# Antibody Fv against a Pandoraea bacteriophage protein: interface notes

The target is a bacteriophage protein from Pandoraea, and the sequence used here may be a single domain of it. The binder is an antibody Fv, a VH paired with a VL. Every statement about structure or binding on this page comes from computational prediction, not from measurement.

Target sequence: MQQQNDQQAQASKGIARLNLDFSTPVKVFIPQSVINACSTYREAVRLAWEKRAHKGMTQSLLASLCDLYAPHVSDYLAKDGDDSKGNRRRELPAEKIDDFERVVGNRAVSQYLMRKAELTIMEEVIAARAA

Starting design, VH and VL: VH: EVQLQQSGPELVQPGASVKISCKTSGYSFIFGRMHWVKQSHGKSLEWIGGIRTSDGKPSYKQSFKDKATLTVDKSSSTAYMELNSLTSEDSAVYYCATLKFLYWGQGTLVTVSA VL: DILLTQSPAILSVSPGERVSFSCRASQSVEEGIHWFQQRINGSPRLLIEYASNRASGIPSRFSGSGSGTDFTLTINSVESEDIADYYCQQVYDEPYTFGSGTKLEIK

Folding the sequences together gives this model.
Amino acid sequence: MQQQNDQQAQASKGIARLNLDFSTPVKVFIPQSVINACSTYREAVRLAWEKRAHKGMTQSLLASLCDLYAPHVSDYLAKDGDDSKGNRRRELPAEKIDDFERVVGNRAVSQYLMRKAELTIMEEVIAARAA
Amino acid sequence: EVQLQQSGPELVQPGASVKISCKTSGYSFIFGRMHWVKQSHGKSLEWIGGIRTSDGKPSYKQSFKDKATLTVDKSSSTAYMELNSLTSEDSAVYYCATLKFLYWGQGTLVTVSA
Amino acid sequence: DILLTQSPAILSVSPGERVSFSCRASQSVEEGIHWFQQRINGSPRLLIEYASNRASGIPSRFSGSGSGTDFTLTINSVESEDIADYYCQQVYDEPYTFGSGTKLEIK
């Protein structure tokens, strides 16, 4: 079993160390040029995790703080959207984005979605004017 | 150190209401969900509901939807559960728990005299 | 609601023995079972999260296994401090539900 090392200090010990650092919501925005390099939702979620404010945070602690089902977190953070058998991996549920971003301390997922929505709306406005 | 400190025991008459507090420390209150659990004497635990502490959005087990009201006060890092229209069947120990039930309060005994 | 059935209601064992607690769900909960210890006058204490993951600070004699509907908590070598009630809980789907518990007695 992997709990032979101090990863057993996971959620509860990590929470104790991190709690003093989470007293206020983090209002960190990722530079737009970095956001623009994300071509998928999964890439934006991974970016948010990679840029987390506290590098000692584990996936187990993330799950506890976000009220996520911990066994699925590795799927949310996987690089590939399909597993080795070709099955679609689970993605971070939309209703959990705000919790996830508050815990990791940045808004990369929201920034990605806003950019994507902004481009779509622009195309519709242009198309409507041409009609 | 994460701590959930609940308000003290309550002895109340039938038909009254009681409001139990759960004050948190040692982690950021706005993360996760605060859960409330009932344990009647000699019986198992029963989930009452939970409240997302960031925005105060509650969810309830259906049997408690008209019995319990969950609220939060972010400025004091405190969650509350109000139980209304108390009967002897509401006599129990009530717990708050957070972070997917990793941390629990010490419990609050509510006794409803017949 | 997902019903959890714990068996037996009481386990009576000698110190040093291996003991297993059973929890069966009325439908699949994947790995979504937590196990708790509750000593007399104490709050529930999380032992195992998500079927098999020992919580921080929990002695290695405690382990959990199972998935789907059948779950087991095991104490490899029971100690006198393990006298308590043991509960399973599903955290897969709201409303979260608990088993009725198994009381561990030490002879």
């Amino acid at each position: 079993m992997q709990q032979q090392n101090d990863q057993q200090a996971q959620a509860s010990k990590g929470i104790a160390r991190l709690n003093l650092d989470f007293s206020t919501p983090v209002k960190v925005f990722i530079p737009q040029s970095v956001i623009n390099a994300c071509s998928t939702y999964r890439e934006a979620v991974r970016l948010a995790w990679e840029k987390r404010a506290h590098k000692g945070m584990t996936q187990s602690l993330l799950a506890s703080l976000c009220d996520l089902y911990a066994p699925h977190v590795s799927d949310y953070l996987a690089k590939d959207g399909d597993d080795s058998k070709g099955n679609r991996r689970r993605e971070l549920p939309a209703e959990k984005i705000d919790d996830f971003e508050r815990v990791v301390g940045n808004r990369a997922v929201s920034q990605y979605l806003m950019r994507k929505a902004e481009l779509t709306i622009m195309e519709e406005v242009i198309a409507a004017r041409a009609a | 150190e994460v701590q959930l400190q609940q308000s003290g025991p309550e002895l109340v008459q039938p038909g009254a209401s009681v409001k139990i507090s759960c004050k948190t420390s040692g982690y950021s209150f706005i993360f996760g969900r605060m859960h409330w659990v009932k344990q009647s004497h000699g019986k198992s635990l029963e989930w009452i509901g939970g409240i997302r502490t960031s925005d105060g959005k509650p969810s309830y087990k259906q049997s408690f939807k008209d019995k319990a009201t969950l609220t939060v006060d972010k400025s004091s890092s405190t969650a509350y559960m109000e139980l209304n229209s108390l009967t002897s069947e509401d006599s129990a120990v009530y717990y708050c728990a957070t972070l997917k039930f990793l941390y629990w309060g010490q419990g609050t005994l509510v006794t409803v005299s017949a | 609601d997902i019903l959890l059935t714990q068996s037996p209601a009481i386990l009576s064992v000698s110190p040093g023995e291996r003991v297993s607690f059973s929890c069966r769900a009325s439908q699949s909960v994947e790995e979504g079972i937590h196990w708790f210890q509750q000593r007399i006058n104490g709050s529930p204490r999380l032992l195992i999260e998500y079927a098999s993951n020992r919580a921080s600070g929990i002695p290695s004699r405690f382990s959990g296994s199972g998935s789907g509907t059948d779950f087991t908590l095991t104490i490899n070598s029971v100690e006198s401090e393990d006298i308590a009630d043991y509960y399973c809980q599903q955290v897969y789907d709201e409303p979260y539900t608990f088993g009725s518990g198994t009381k561990l007695e030490i002879k």

H: marks the heavy chain and L: the light chain; residues without a prefix belong to the target. Numbering is sequential along each chain.

In the starting model, the heavy chain covers a mostly nonpolar patch with an acidic residue beside it. H:F31 packs against F22, L65, R102 and V103, H:L99 rests on S64 and L65, and H:R33 and H:K100 both form salt bridges with D67. H:Y103 sits on S12 and I15, and its side chain hydrogen-bonds to the backbone of S12. The light chain gathers around Y69: L:Y50 packs on Y69, A70 and P71, L:Y92 packs on Y69, and the backbones of L:E31 and L:G32 hydrogen-bond to Y69.

Each round edits the working design, meaning the best one so far.

## 1. H:Y103E, L:G32S and L:S56L

If the binder undergoes H:Y103E, L:G32S and L:S56L together, its complex with the target is predicted to form far less readily. The working design is unchanged.

Before the edits, H:Y103 packs on S12 and I15, L:G32 offers a backbone hydrogen bond to Y69, and L:S56 only grazes A9 and S12. The triple variant has no reliably predicted placement, so its new contacts can't be read. Glutamate cannot replace the aromatic packing of H:Y103, which may contribute, but the three edits are not separated.

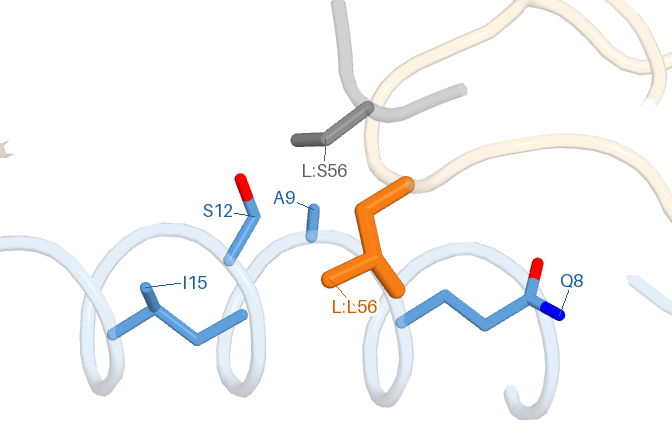
L:S56L in close-up, with the old side chain in gray, the new one in orange and target residues Q8, A9, S12 and I15 in blue. Here and below, any dashes link polar atoms that lie close in one sampled model; a bond that most other predictions lack is treated as absent in the text.

## 2. H:I30F and H:Y103K

Note re H:I30F with H:Y103K: the pair is predicted to leave affinity for the target as is. The working design stays.

H:F30 touches R102 only lightly, just as H:I30 did. H:K103 loses the tyrosine's packing on S12 and I15 and its hydrogen bond to the S12 backbone, and finds no lasting partner. Meanwhile, the side chain of L:Y50 gains a hydrogen bond to the backbone of A70. That gain may offset the loss, though the contacts can't prove it.

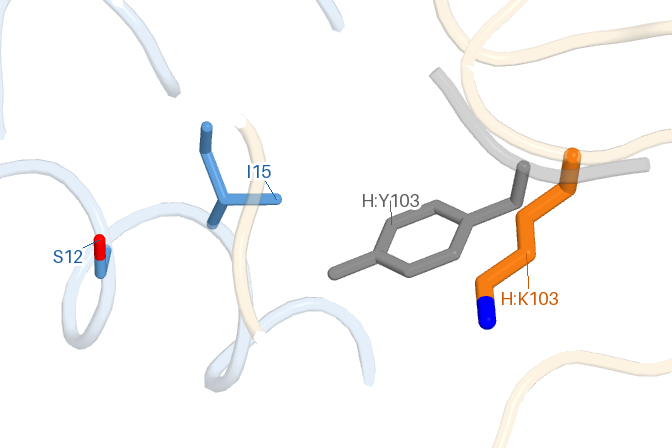
H:Y103K in close-up, with target residues S12 and I15.

## 3. H:G26N and L:E30Q

H:G26N plus L:E30Q is predicted to make binding weaker, so neither edit is carried forward.

Both positions sit at the edge of the interface. H:G26 brushes I15 and N19, while L:E30 lies lightly against Y69, H72 and R90. The model does not place the variant with confidence. Glutamine removes a negative charge near the positive R90, a plausible cost, but the asparagine could equally be responsible.

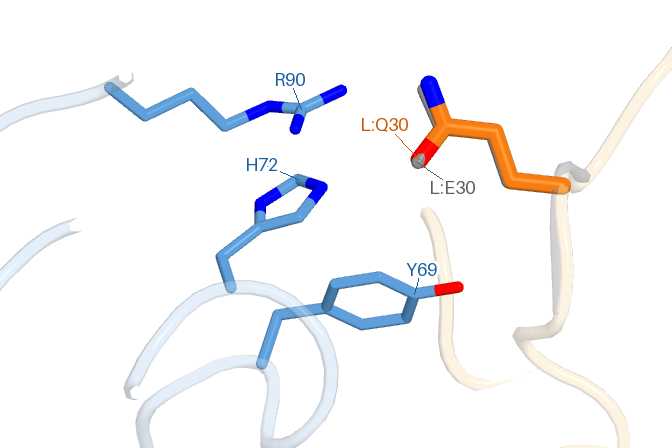
L:E30Q laid onto the earlier design's pose, near target residues Y69, H72 and R90.

## 4. H:R52N, L:Y50M and L:V91M

If the binder undergoes H:R52N, L:Y50M and L:V91M, its complex with the target is expected to form less readily. The working design is kept.

H:R52 has no steady target contact to lose. L:Y50 has much more at stake, packing on Y69, A70 and P71, and L:V91 lightly touches Y69 beside it. No dependable pose emerges for the variant. Methionine is nonpolar but lacks tyrosine's aromatic ring and hydroxyl, which may matter here; the trio does not show which edit does the harm.

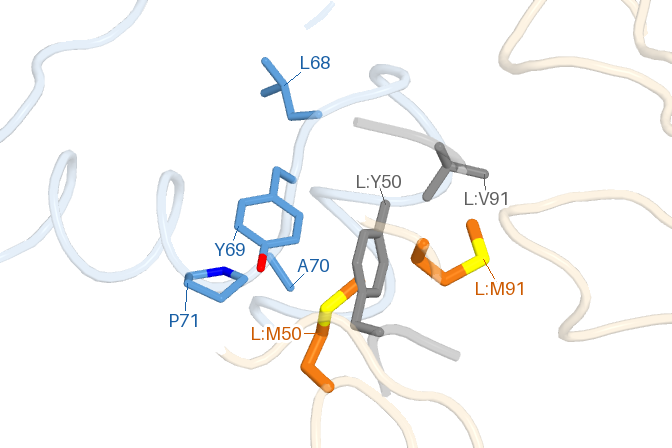
L:Y50M and L:V91M in close-up, with target residues L68, Y69, A70 and P71.

## 5. H:Y27L and L:A55L

Note re H:Y27L with L:A55L: the pair is predicted to improve affinity for the target. Both edits enter the working design.

H:Y27 had no steady target contact, whereas H:L27 packs on I15. L:A55 was also idle, and L:L55 now lightly touches K13. The binder shifts on the target, H:H35 gains a hydrogen bond to D67, and the side chain of L:Y50 gains one to the backbone of A70. Leucine against isoleucine is a good nonpolar match, which probably helps, but the two edits share the credit.

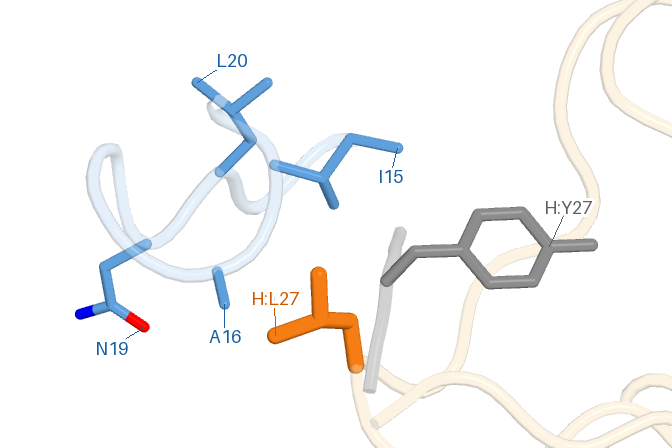
H:Y27L in close-up, with target residues I15, A16, N19 and L20.

## 6. L:V91I

L:V91I is predicted to make binding no different, and the working design keeps its valine.

The larger isoleucine packs on Y69, where valine only skimmed it. The pose shifts too: H:Y103 packs on I15 and L:S56 gains a backbone-to-backbone hydrogen bond with S12, but H:H35 loses its hydrogen bond to D67. The gains and the loss may roughly cancel.

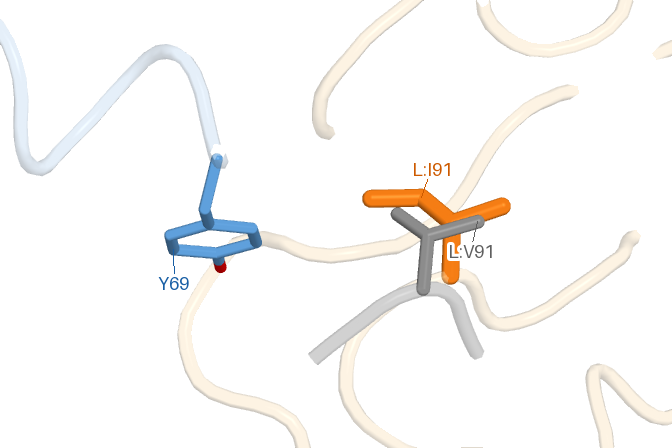
L:V91I in close-up, with target residue Y69.

## 7. H:L102I, L:Y50S and L:V91G

If the binder undergoes H:L102I, L:Y50S and L:V91G, its complex with the target is predicted to form far less readily. All three edits are dropped.

In the working design H:L102 packs on K13, L:Y50 packs on Y69, A70 and P71 while bonding to the A70 backbone, and L:V91 touches Y69. The variant's placement is too uncertain to read. Serine and glycine strip away most of the side-chain bulk facing Y69, a likely contributor, although H:L102I is not ruled out.

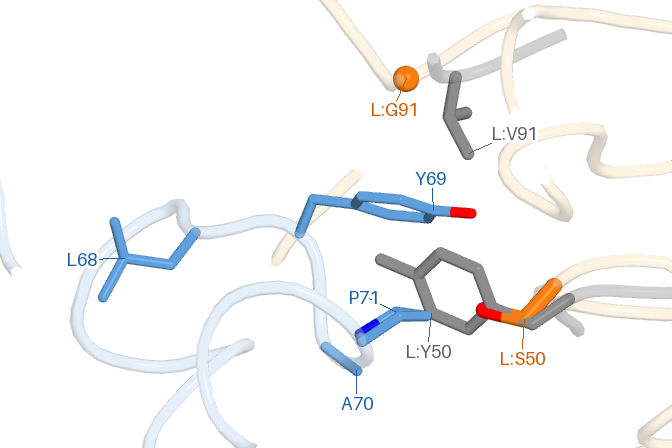
L:Y50S and L:V91G in close-up, with target residues L68, Y69, A70 and P71.

## 8. H:G32W and L:G32F

Note re H:G32W with L:G32F: the pair is predicted to weaken affinity for the target greatly. The working design keeps both glycines.

Each glycine meets the target through its backbone, H:G32 bonding to the backbone of L65 and L:G32 to Y69. With both replaced, no trustworthy pose is found. Large aromatic side chains probably crowd spots where the backbone lies close to the target, but the result does not say which chain suffers more.

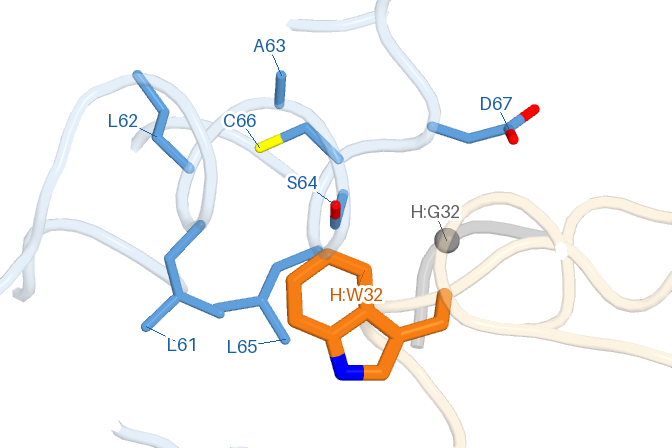
H:G32W laid onto the earlier design's pose, near target residues L61 to D67.

## 9. H:G32S

H:G32S is predicted to make binding no different. The working design still carries glycine.

The backbone hydrogen bond to L65 is lost, and H:S32 only lightly touches S64 and L65. The pose shifts, and L:S56 gains a backbone-to-backbone hydrogen bond with S12, which may compensate. A side chain as small as serine therefore appears tolerable at this position.

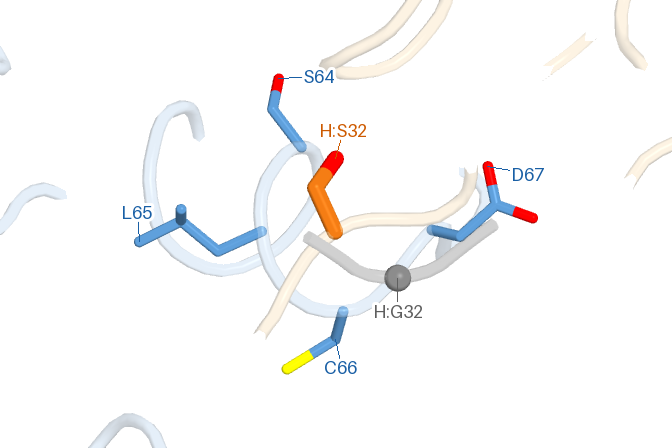
H:G32S in close-up, with target residues S64, L65, C66 and D67.

## 10. L:V29M and L:Y50I

If the binder undergoes L:V29M and L:Y50I, its complex with the target is expected to form far less readily. The working design is retained.

L:V29 makes a backbone hydrogen bond to Y69, and L:Y50 combines packing on Y69, A70 and P71 with a hydrogen bond to the A70 backbone. The variant cannot be placed with confidence. Isoleucine has no polar group to keep that hydrogen bond, a plausible part of the loss, but L:V29M is not tested separately.

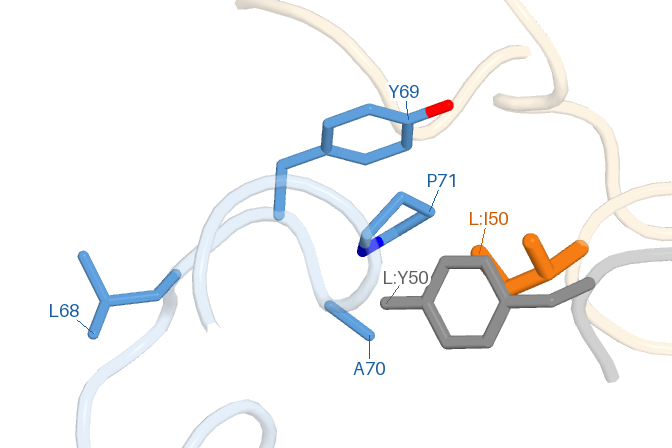
L:Y50I in close-up, with target residues L68, Y69, A70 and P71.

## 11. H:R33K, H:Y103L and L:Y50M

Note re H:R33K, H:Y103L and L:Y50M: together they are predicted to weaken affinity for the target severely. None is adopted.

H:R33 packs on D67 and forms a salt bridge with it. H:Y103, since the pose shift that came with H:L27 and L:L55, only grazes Q10. L:Y50 holds its place on Y69, A70 and P71. The variant's pose is unresolved. Losing the tyrosine's hydrogen bond at L:Y50 may contribute, but this set alone cannot assign the blame.

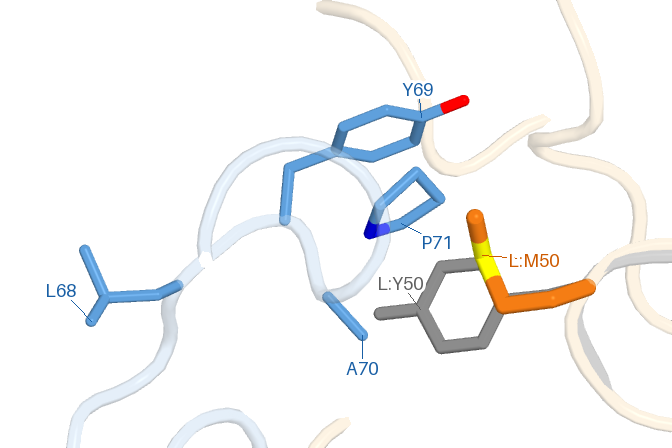
L:Y50M laid onto the earlier design's pose, near target residues L68, Y69, A70 and P71.

## 12. H:R33K

H:R33K is predicted to make binding no different, and the working design keeps arginine.

H:K33 still packs on D67 and keeps the salt bridge. The pose shifts, with H:F31 gaining contact with D99 and H:H35 losing its hydrogen bond to D67. Either positively charged side chain seems able to serve the acidic D67. On its own, then, this edit does not account for the previous round's large loss.

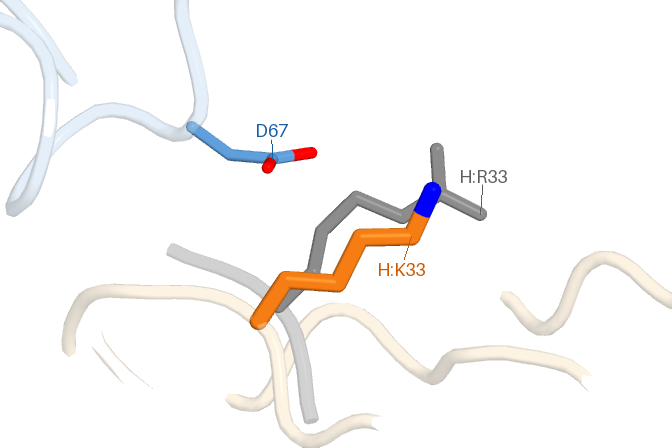
H:R33K in close-up, with target residue D67.

## 13. H:Y103N

If the binder undergoes H:Y103N, its complex with the target is predicted to form more readily. Asparagine joins the working design.

H:Y103 barely reached Q10, while H:N103 hydrogen-bonds to it. Nearby, the backbone of H:W104 also bonds to Q10, and framework residues L:R39 and L:R45 pack on Q8. A compact polar side chain probably suits polar Q10 better than the bulky tyrosine did.

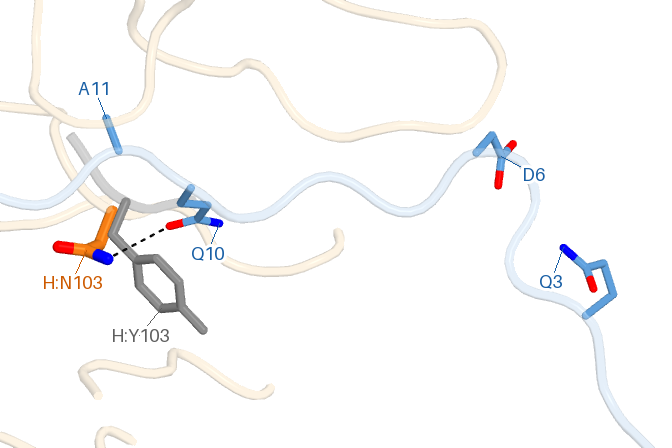
H:Y103N in close-up, with target residues Q3, D6, Q10 and A11.

## 14. H:F31V, H:L102M and L:S52T

Note re H:F31V, H:L102M and L:S52T: the trio is predicted to improve affinity for the target. All three enter the working design.

H:V31 keeps the packing on F22, R102 and V103 but gives up L65. H:M102 stays on A11 and K13 and adds S12. L:T52, like the serine before it, has no steady target contact. Nearby, the side chain of H:S28 gains hydrogen bonds to D21 and to the F22 backbone, and H:I30 packs on S23. The smaller valine may let the loop settle closer, but credit remains shared.

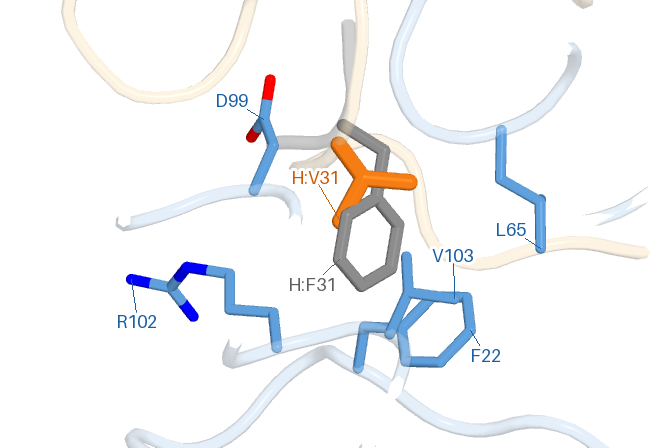
H:F31V in close-up, with target residues F22, L65, D99, R102 and V103.

## 15. H:V31F

H:V31F is predicted to make binding weaker, so the working design keeps valine.

H:F31 regains L65 and keeps F22 but loses R102 and V103. Around it, H:L27 leaves L65, the backbone of H:G32 loses its hydrogen bond to D99, and H:L99 leaves I15; a new hydrogen bond from L:R45 to Q8 does not make up for this. Phenylalanine's bulk probably disturbs its neighbours. With H:M102 and L:T52 in place, this isolates a benefit for valine.

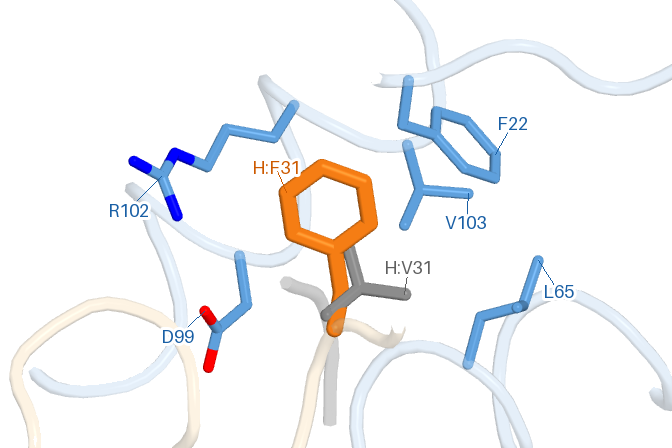
H:V31F in close-up, with target residues F22, L65, D99, R102 and V103.

## The final design

The best design is the one from round 14, carrying H:Y27L, H:F31V, H:L102M, H:Y103N, L:S52T and L:A55L. It is predicted to bind far better than the starting design, and its modelled interface is confident.

Final design, VH and VL: VH: EVQLQQSGPELVQPGASVKISCKTSGLSFIVGRMHWVKQSHGKSLEWIGGIRTSDGKPSYKQSFKDKATLTVDKSSSTAYMELNSLTSEDSAVYYCATLKFMNWGQGTLVTVSA VL: DILLTQSPAILSVSPGERVSFSCRASQSVEEGIHWFQQRINGSPRLLIEYATNRLSGIPSRFSGSGSGTDFTLTINSVESEDIADYYCQQVYDEPYTFGSGTKLEIK

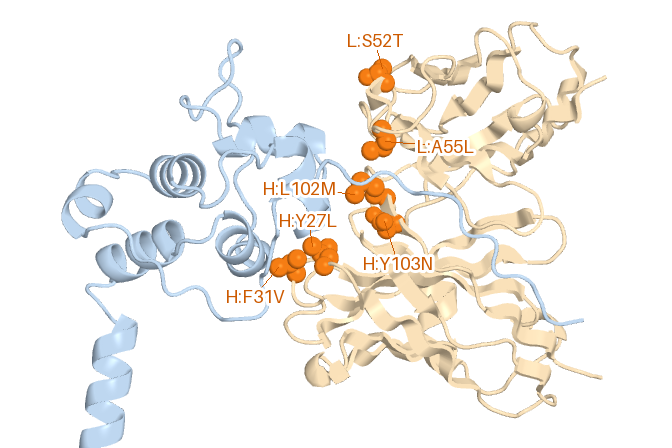
The whole final complex, with the target in pale blue, the binder in pale orange and the side chains that differ from the start as orange spheres.

## What this target wants from a binder

The predictions favor small or medium nonpolar side chains from the heavy chain over I15, F22, L65 and V103. Leucine at H:27 and H:99 and valine at H:31 fill this role, and phenylalanine at H:31 does worse in the final setting. H:32 should stay small: serine is tolerated, while tryptophan appeared only in a pair that failed badly.

D67 calls for positive charge. Arginine and lysine serve equally at H:33, with H:K100 alongside. Around Q10, asparagine at H:103 is the best choice seen; lysine was neutral in an earlier pose, and glutamate and leucine appeared only in losing combinations.

On the light chain, the predictions favor keeping tyrosine at L:50, where it packs on Y69, A70 and P71 and hydrogen-bonds to backbone. Methionine, serine and isoleucine all came with losses there, though never tested alone. L:91 accepts valine or isoleucine. L:E30, which pairs with R90 and H72 in the final model, is best left acidic, with the caution that its one replacement was also tested in company.